Scientist: The target is the GdmH transporter, or a domain of it: MKLRTGVAVAAVVALGWGEWLNRRWSGVLVRPGEGGSEAVVVLGYRNTGTTANLVNRWRVRAGLRSVSAGDGRATRVIFTGGATGAGASEARLMAGHARSVLGFDGTVLLEEESRTTWENVTNVIPLIEDADRIKIVSQPAHALKARAYLRRQRPDLAERLVPAADYRFGEWLLLKPLLALYGLWTLRRLHHDERRA

The starting binder is a nanobody: EVQLVESGGGLVQPGGSLRLSCAASGFTLRWDKASWVRQAPGKGLEWIGRISNAGRTDYNPSLKSLVTISRDNSKNTLYLQMNSLRAEDTATYYCATEGTYIDGKDKEYWGQGTTVTVSS

In silico complex, binder last:
Amino acid sequence: MKLRTGVAVAAVVALGWGEWLNRRWSGVLVRPGEGGSEAVVVLGYRNTGTTANLVNRWRVRAGLRSVSAGDGRATRVIFTGGATGAGASEARLMAGHARSVLGFDGTVLLEEESRTTWENVTNVIPLIEDADRIKIVSQPAHALKARAYLRRQRPDLAERLVPAADYRFGEWLLLKPLLALYGLWTLRRLHHDERRA
Amino acid sequence: EVQLVESGGGLVQPGGSLRLSCAASGFTLRWDKASWVRQAPGKGLEWIGRISNAGRTDYNPSLKSLVTISRDNSKNTLYLQMNSLRAEDTATYYCATEGTYIDGKDKEYWGQGTTVTVSS
Repeated sequence: MKLRTGVAVAAVVALGWGEWLNRRWSGVLVRPGEGGSEAVVVLGYRNTGTTANLVNRWRVRAGLRSVSAGDGRATRVIFTGGATGAGASEARLMAGHARSVLGFDGTVLLEEESRTTWENVTNVIPLIEDADRIKIVSQPAHALKARAYLRRQRPDLAERLVPAADYRFGEWLLLKPLLALYGLWTLRRLHHDERRA
Repeated sequence: EVQLVESGGGLVQPGGSLRLSCAASGFTLRWDKASWVRQAPGKGLEWIGRISNAGRTDYNPSLKSLVTISRDNSKNTLYLQMNSLRAEDTATYYCATEGTYIDGKDKEYWGQGTTVTVSS
């Protein structure tokens, strides 16, 4: 009884910590903004099959739910990520899922050459630089890394970053503590690199 | 209406240079990958090269030293610069897009072509 209670409390604390940290990351390096044209950038995840995998299917859903209501016609969705070998790019697989499975009928652009998060940001700039509002979508820590990269590459565009719907309470609930640990490691390396610059 | 219109073709002497243009209307050219392709009389299509939406170029290895692809986003226009032209470069030159999901369509668009004749 006492051991089970202690494990249950520890599990609740870990889950709460994972939720809280991911929520905080989703709000960093963004500012409120409304109106004008919108670009929603969805970062790809490594995908070796012929259809979007579980992670990429989730990233597509997170991207599409980030499209502003009532402004959908002025929104372009950009899927970014290259191919692993001779197969279709991550971007193309995500676009296929958005079109064929989720029925998204808005404007979709593809960036199919990137192999790193830094390249995702570099290579989407021509597709987003005329948008008034920019959303970057992935898991919260990964999206924050990409927002930090945009700020380093194009500070003027980073001022147009607005919140996306990449965080949702309870989504990936059991994995959020692991995502928080990975995010701390990833973002700690980013902070370290900025101090050396 | 989506259109690609090539221009700049004509007669040129061997060793000369020529710049072809491809003006796009009805869509934003930089949002898609764009290519140049040519067809010599009585022959099949030959891929020349492409420019990605990020601005990176990729060329047919046999033509790489003779051609340069560029894009002017303010004019919504694609260019093909050709140097050291030879009689075998006589062809109809086409620009094309590789298709993007715009308004639910993944569709290739081709221009009508412009003819380049290399002759004394």

How does it sit?

Colleague: The structures are computer models, and the binding effects are predicted from them, not measured. Numbering runs sequentially along each chain, without an antibody scheme.

The binder's CDR1 loop puts Arg30 against target Asp130, Trp31 on Arg76 and Leu109, and Lys33 by Glu112. CDR2 meets target Leu110, Glu113, Asn123 and Leu127. In CDR3, Tyr101 lies across a target helix and strand, while Asp106 pairs with target Arg92.

Scientist: Binder Thr100 rests on target Leu109. How does aspartate in its place change binding?

Colleague: It sharply erodes predicted binding, and no reliable pose emerges. A carboxylate is probably costly to strip of water beside that hydrophobic strand residue.

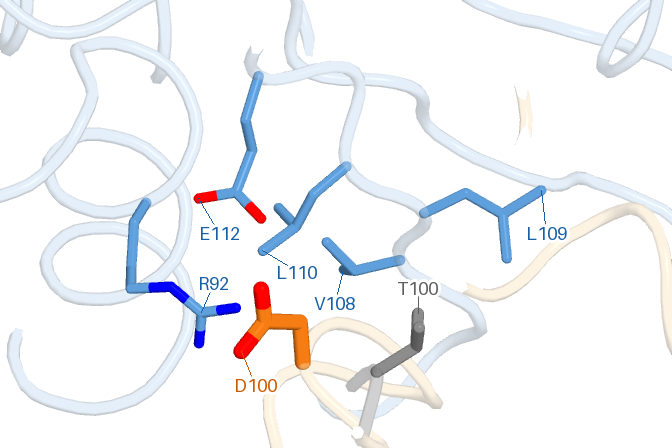
Aspartate in place of Thr100, overlaid on the earlier pose near target Val108, Leu109 and Leu110, with the old side chain gray, the new one orange and target residues blue. In every panel, a dashed line is a polar contact in that particular model; the description keeps to bonds found in a majority of the models.

Scientist: Binder Arg30 forms a salt bridge with target Asp130 and a hydrogen bond to the Pro126 backbone, while Gly104 grazes target Arg99. Is binding better with asparagine in place of Arg30 and aspartate in place of Gly104?

Colleague: No, it is predicted to be far worse, with no dependable placement. Short, neutral asparagine cannot keep the salt bridge, but either swap could be responsible.

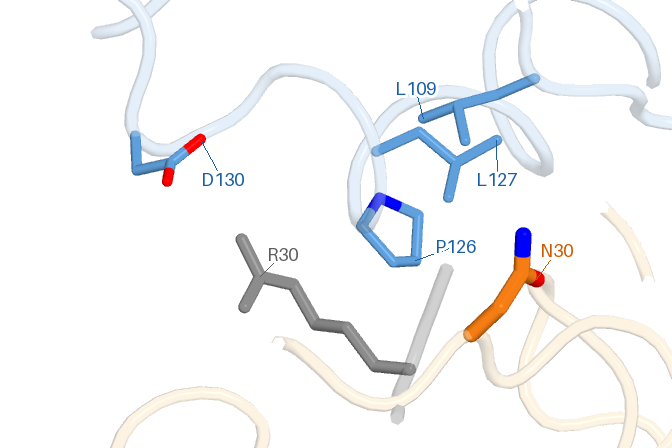
Asparagine in place of Arg30, with target Pro126, Leu127 and Asp130.

Scientist: Binder Ser52 hydrogen-bonds to target Glu113. Would aspartate in its place be preferred over the baseline, the best design so far?

Colleague: No, the baseline is expected to bind far better. The variant's pose is uncertain, but replacing a hydroxyl with a negative charge beside a glutamate likely turns attraction into repulsion.

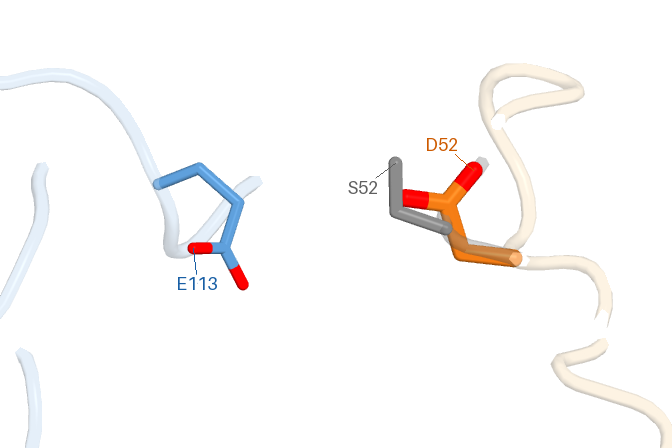
Aspartate in place of Ser52, with target Glu113.

Scientist: Binder Lys33 pairs with target Glu112 but also sits near the like-charged Arg92. Is leucine in its place an improvement or a liability?

Colleague: A large predicted liability, with no convincing pose. The salt bridge seems to be worth more than any relief from repulsion.

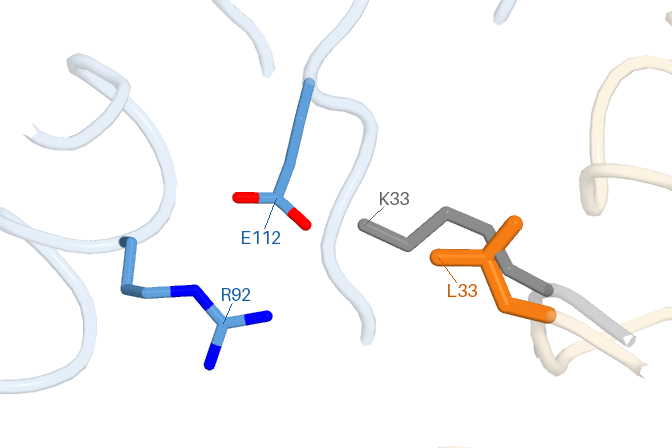
Leucine in place of Lys33, with target Arg92 and Glu112.

Scientist: Binder Tyr101 lies against target Ala95, Arg99, Val108 and Leu110, and Gly104 brushes Arg99. Is leucine in place of Tyr101, with glutamine in place of Gly104, favorable?

Colleague: No, the pair is computed to be unfavorable, and its placement is unresolved. Losing the broad ring may cost packing, though this variant cannot separate the swaps.

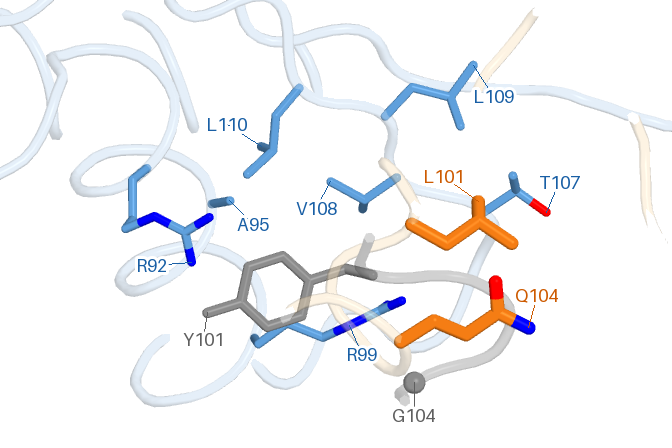
Leucine in place of Tyr101 and glutamine in place of Gly104, with target Ala95, Arg99, Val108 and Leu110.

Scientist: Binder Asn53 hydrogen-bonds to the backbone of target Leu110 and leans on Leu127. What does threonine in its place do?

Colleague: It boosts predicted binding and joins the baseline. Thr53 keeps the Leu127 contact and gives up the hydrogen bond. Its compact, methyl-bearing side chain may suit the leucine better than an amide, although the contacts alone don't explain the gain.

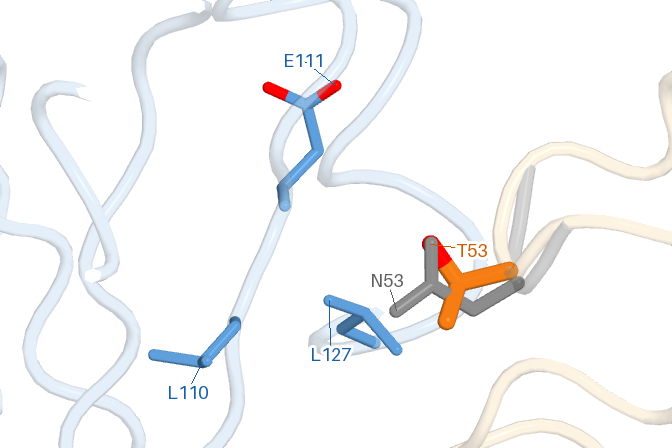
Threonine in place of Asn53, with target Leu110, Glu111 and Leu127.

Scientist: Binder Arg30 still holds target Asp130 and the Pro126 backbone. Does isoleucine in its place bind better?

Colleague: No, far worse in the prediction, with no trustworthy pose. An isoleucine side chain can make neither polar interaction, which suggests that the arginine is an anchor.

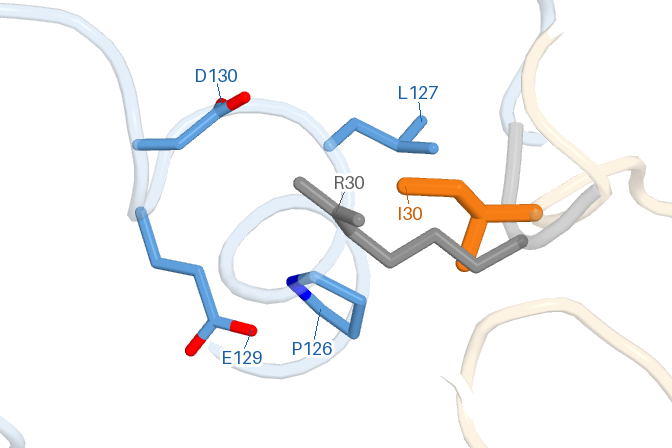
Isoleucine in place of Arg30, overlaid on the earlier pose near target Pro126, Glu129 and Asp130.

Scientist: In this baseline, binder Tyr101 rests on target Ala95 and Arg99 and shares a backbone hydrogen bond with Val108. Would aspartate in its place be preferred?

Colleague: No, the baseline has much stronger modelled binding, and the variant cannot be placed reliably. Despite the positive Arg99 nearby, this patch appears to need a broad packing surface that a small acid lacks.

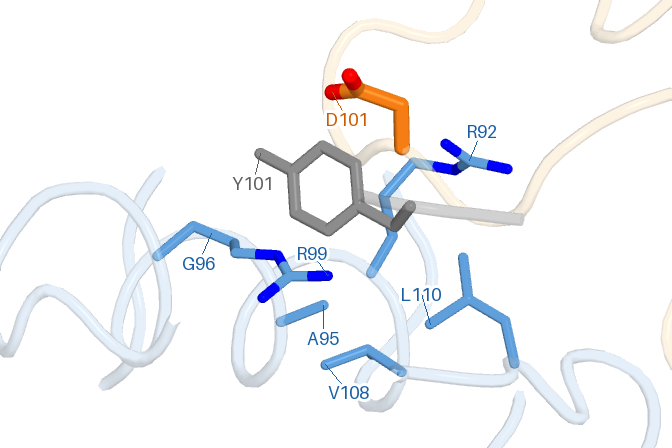
Aspartate in place of Tyr101, overlaid on the earlier pose near target Ala95, Arg99 and Val108.

Scientist: Binder Asp32 has no steady target contact, and Thr100 now only skims target Val108 and Leu109. Do tyrosine in place of Asp32 and glycine in place of Thr100 help or hurt?

Colleague: They improve predicted binding, and both carry forward. Tyr32 settles against Leu109, Gly100 just reaches target Arg92, and binder Lys33 is no longer close to that arginine. Added packing, removal of a charge or a freer CDR3 backbone could each contribute, so neither swap gets sole credit.

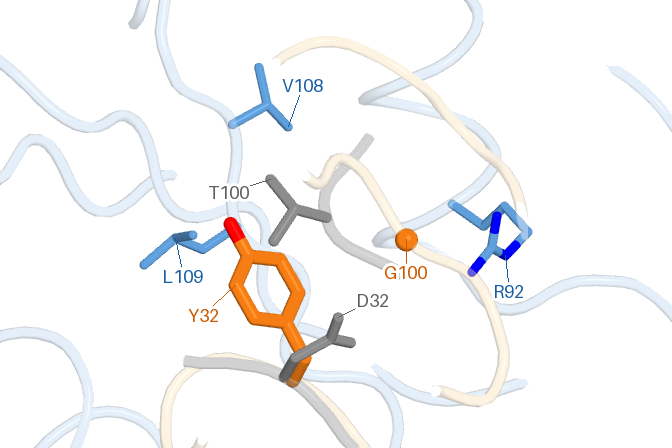
Glycine in place of Thr100 and tyrosine in place of Asp32, with target Arg92, Val108 and Leu109.

Scientist: Binder Tyr32 now sits on target Leu109, and Ala54 on target Asn123. Is lysine in place of Tyr32, with isoleucine in place of Ala54, a favorable change?

Colleague: No, it is predicted to be strongly unfavorable, and no clear pose forms. Isoleucine may crowd a spot that fits alanine, or lysine's charge may sit poorly by the leucine.

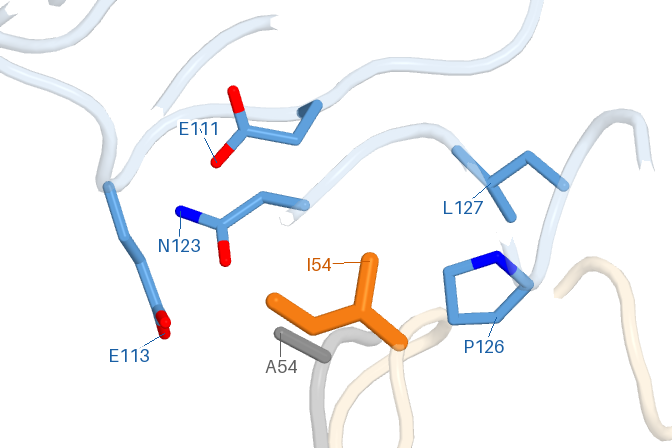
Isoleucine in place of Ala54, with target Glu113, Asn123 and Leu127.

Scientist: Binder Trp31 covers target Arg76, Leu109 and Leu127 in this baseline. How does serine in its place affect binding?

Colleague: It greatly erodes computed binding. Ser31 keeps only Leu109. Elsewhere, binder Tyr101 loses target Leu110, and Lys33 is again near target Arg92. The large indole probably spans strand and helix in a way that helps seat the other loops.

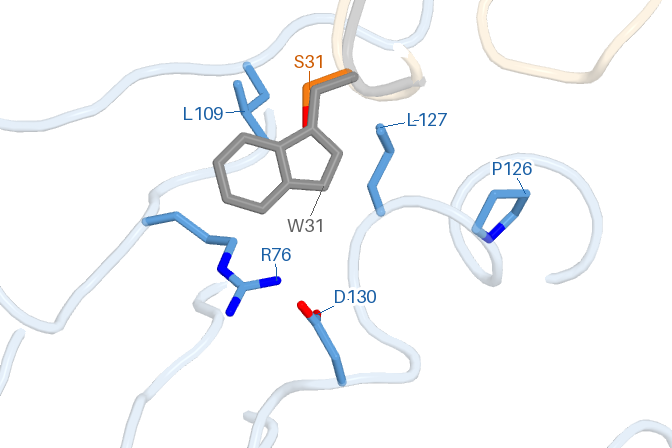
Serine in place of Trp31, with target Arg76, Leu109 and Leu127.

Scientist: Binder Arg30 engages target Pro126 and Asp130, while Tyr101 covers target Ala95, Arg99, Val108 and Leu110. Is binding better with asparagine in place of Arg30 and glutamine in place of Tyr101?

Colleague: No, it is expected to be worse. Asn30 only brushes Pro126 and Leu127, and Gln101 makes just a backbone-to-backbone hydrogen bond with Val108. The lost salt bridge and lost ring packing plausibly both matter.

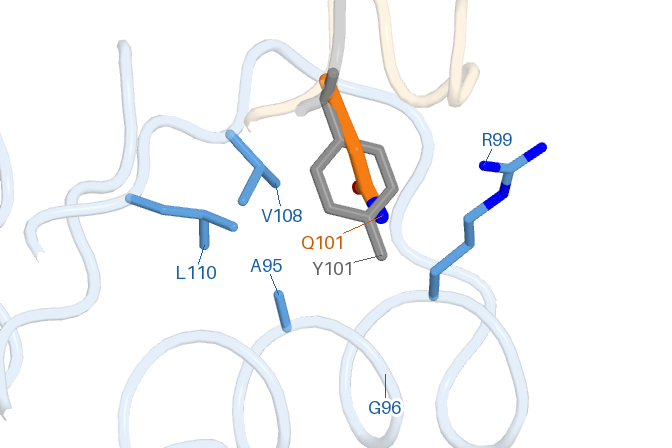
Glutamine in place of Tyr101, with target Ala95, Arg99, Val108 and Leu110.

Scientist: Take tyrosine in place of binder Arg30, the partner of target Pro126 and Asp130, plus lysine in place of Ala54, which touches target Asn123. Would that variant be preferred?

Colleague: No, the baseline is predicted to bind far better. With no firm pose the cause is uncertain, but tyrosine cannot supply the salt bridge, and lysine may be too long for alanine's spot.

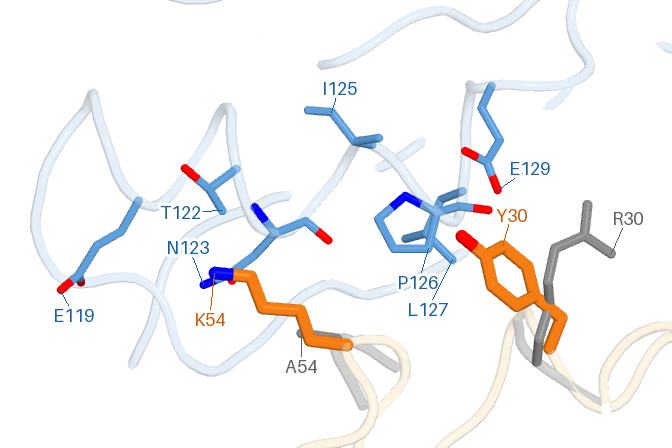
Lysine in place of Ala54 and tyrosine in place of Arg30, overlaid on the earlier pose near target Asn123, Pro126 and Leu127.

Scientist: Binder Tyr101 reaches from target Ala95 and Arg99 to Val108 and Leu110. Is leucine in its place, on its own, an improvement or a liability?

Colleague: A predicted liability. Leu101 retains only Val108, and binder Lys33 comes close to target Arg92. Being hydrophobic is apparently not enough without the ring's reach to the helix.

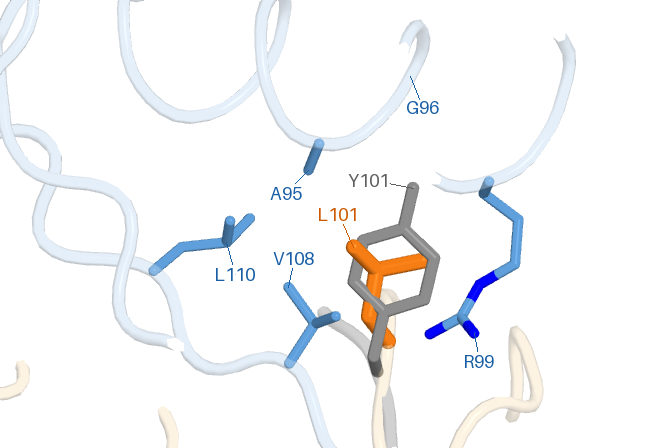
Leucine in place of Tyr101, with target Ala95, Arg99, Val108 and Leu110.

Scientist: Binder Tyr32 leans on target Leu109. Is histidine in its place favorable?

Colleague: Yes, it is computed to be favorable, and it enters the baseline. Yet His32 makes only glancing contact with Leu109, and binder Lys33 is back near target Arg92. The contacts don't explain this gain.

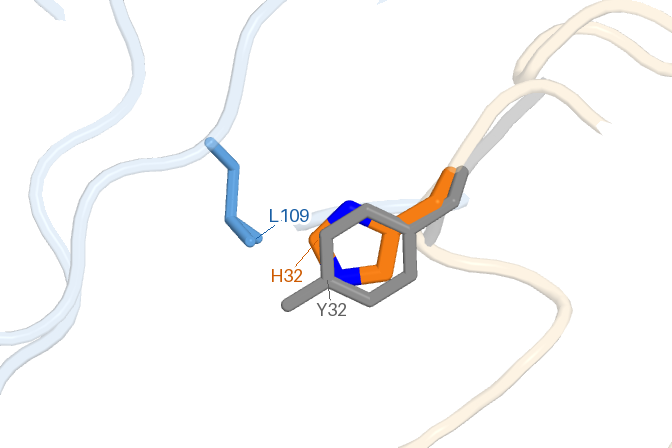
Histidine in place of Tyr32, with target Leu109.

Scientist: Binder His32 grazes target Leu109, and Arg30 still holds target Pro126 and Asp130. What does tryptophan in place of each do?

Colleague: It erodes predicted binding. Trp30 lies against Pro126 and hydrogen-bonds to its backbone, while Trp32 rests on Leu109. Binder Arg56 gains packing against target Glu113, and binder Tyr101 and Asp103 gain backbone hydrogen bonds with target Val108 and Gly106, respectively.

However, the salt bridge to Asp130 disappears, as does the one from binder Asp106 to target Arg92, and Tyr101 leaves target Leu110. Those losses may outweigh the additions, though neither swap can be singled out.

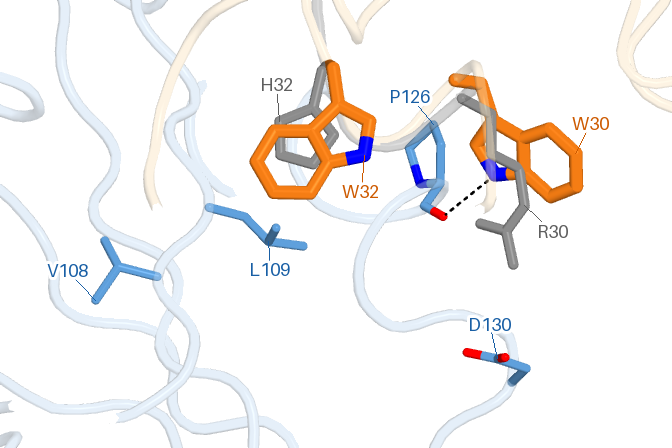
Tryptophan in place of both Arg30 and His32, with target Val108, Leu109, Pro126 and Asp130.

Scientist: Which design is best overall?

Colleague: The one with histidine in place of Asp32, threonine in place of Asn53 and glycine in place of Thr100. It is predicted to bind far better than the start, with moderate confidence in the modelled interface.

Its sequence is: EVQLVESGGGLVQPGGSLRLSCAASGFTLRWHKASWVRQAPGKGLEWIGRISTAGRTDYNPSLKSLVTISRDNSKNTLYLQMNSLRAEDTATYYCATEGGYIDGKDKEYWGQGTTVTVSS

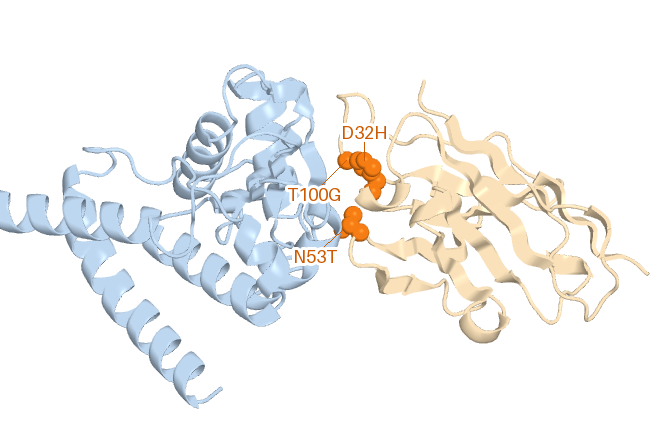
The whole final complex, with the target pale blue, the binder pale orange and side chains that differ from the start as orange spheres.

Scientist: So what does this target want from a binder?

Colleague: The predictions favor aromatic packing flanked by matched charges. Binder Trp31 covers target Arg76, Leu109 and Leu127, and binder Tyr101 spans target Ala95, Arg99, Val108 and Leu110. Long positive side chains suit binder positions 30 and 33, facing target Asp130 and Glu112, and a small neutral hydrogen-bond donor suits 52, facing Glu113. The final model also pairs binder Arg56 with target Glu113 and binder Asp106 with target Arg92, though no swap tests either.

Around these, the predictions favor threonine at binder position 53 and histidine at 32. Glycine at 100 and keeping 54 and 104 small have support only from paired swaps. They argue against shrinking Trp31 or Tyr101, removing the charge at 30 or 33, and putting aspartate at 52, 100 or 101.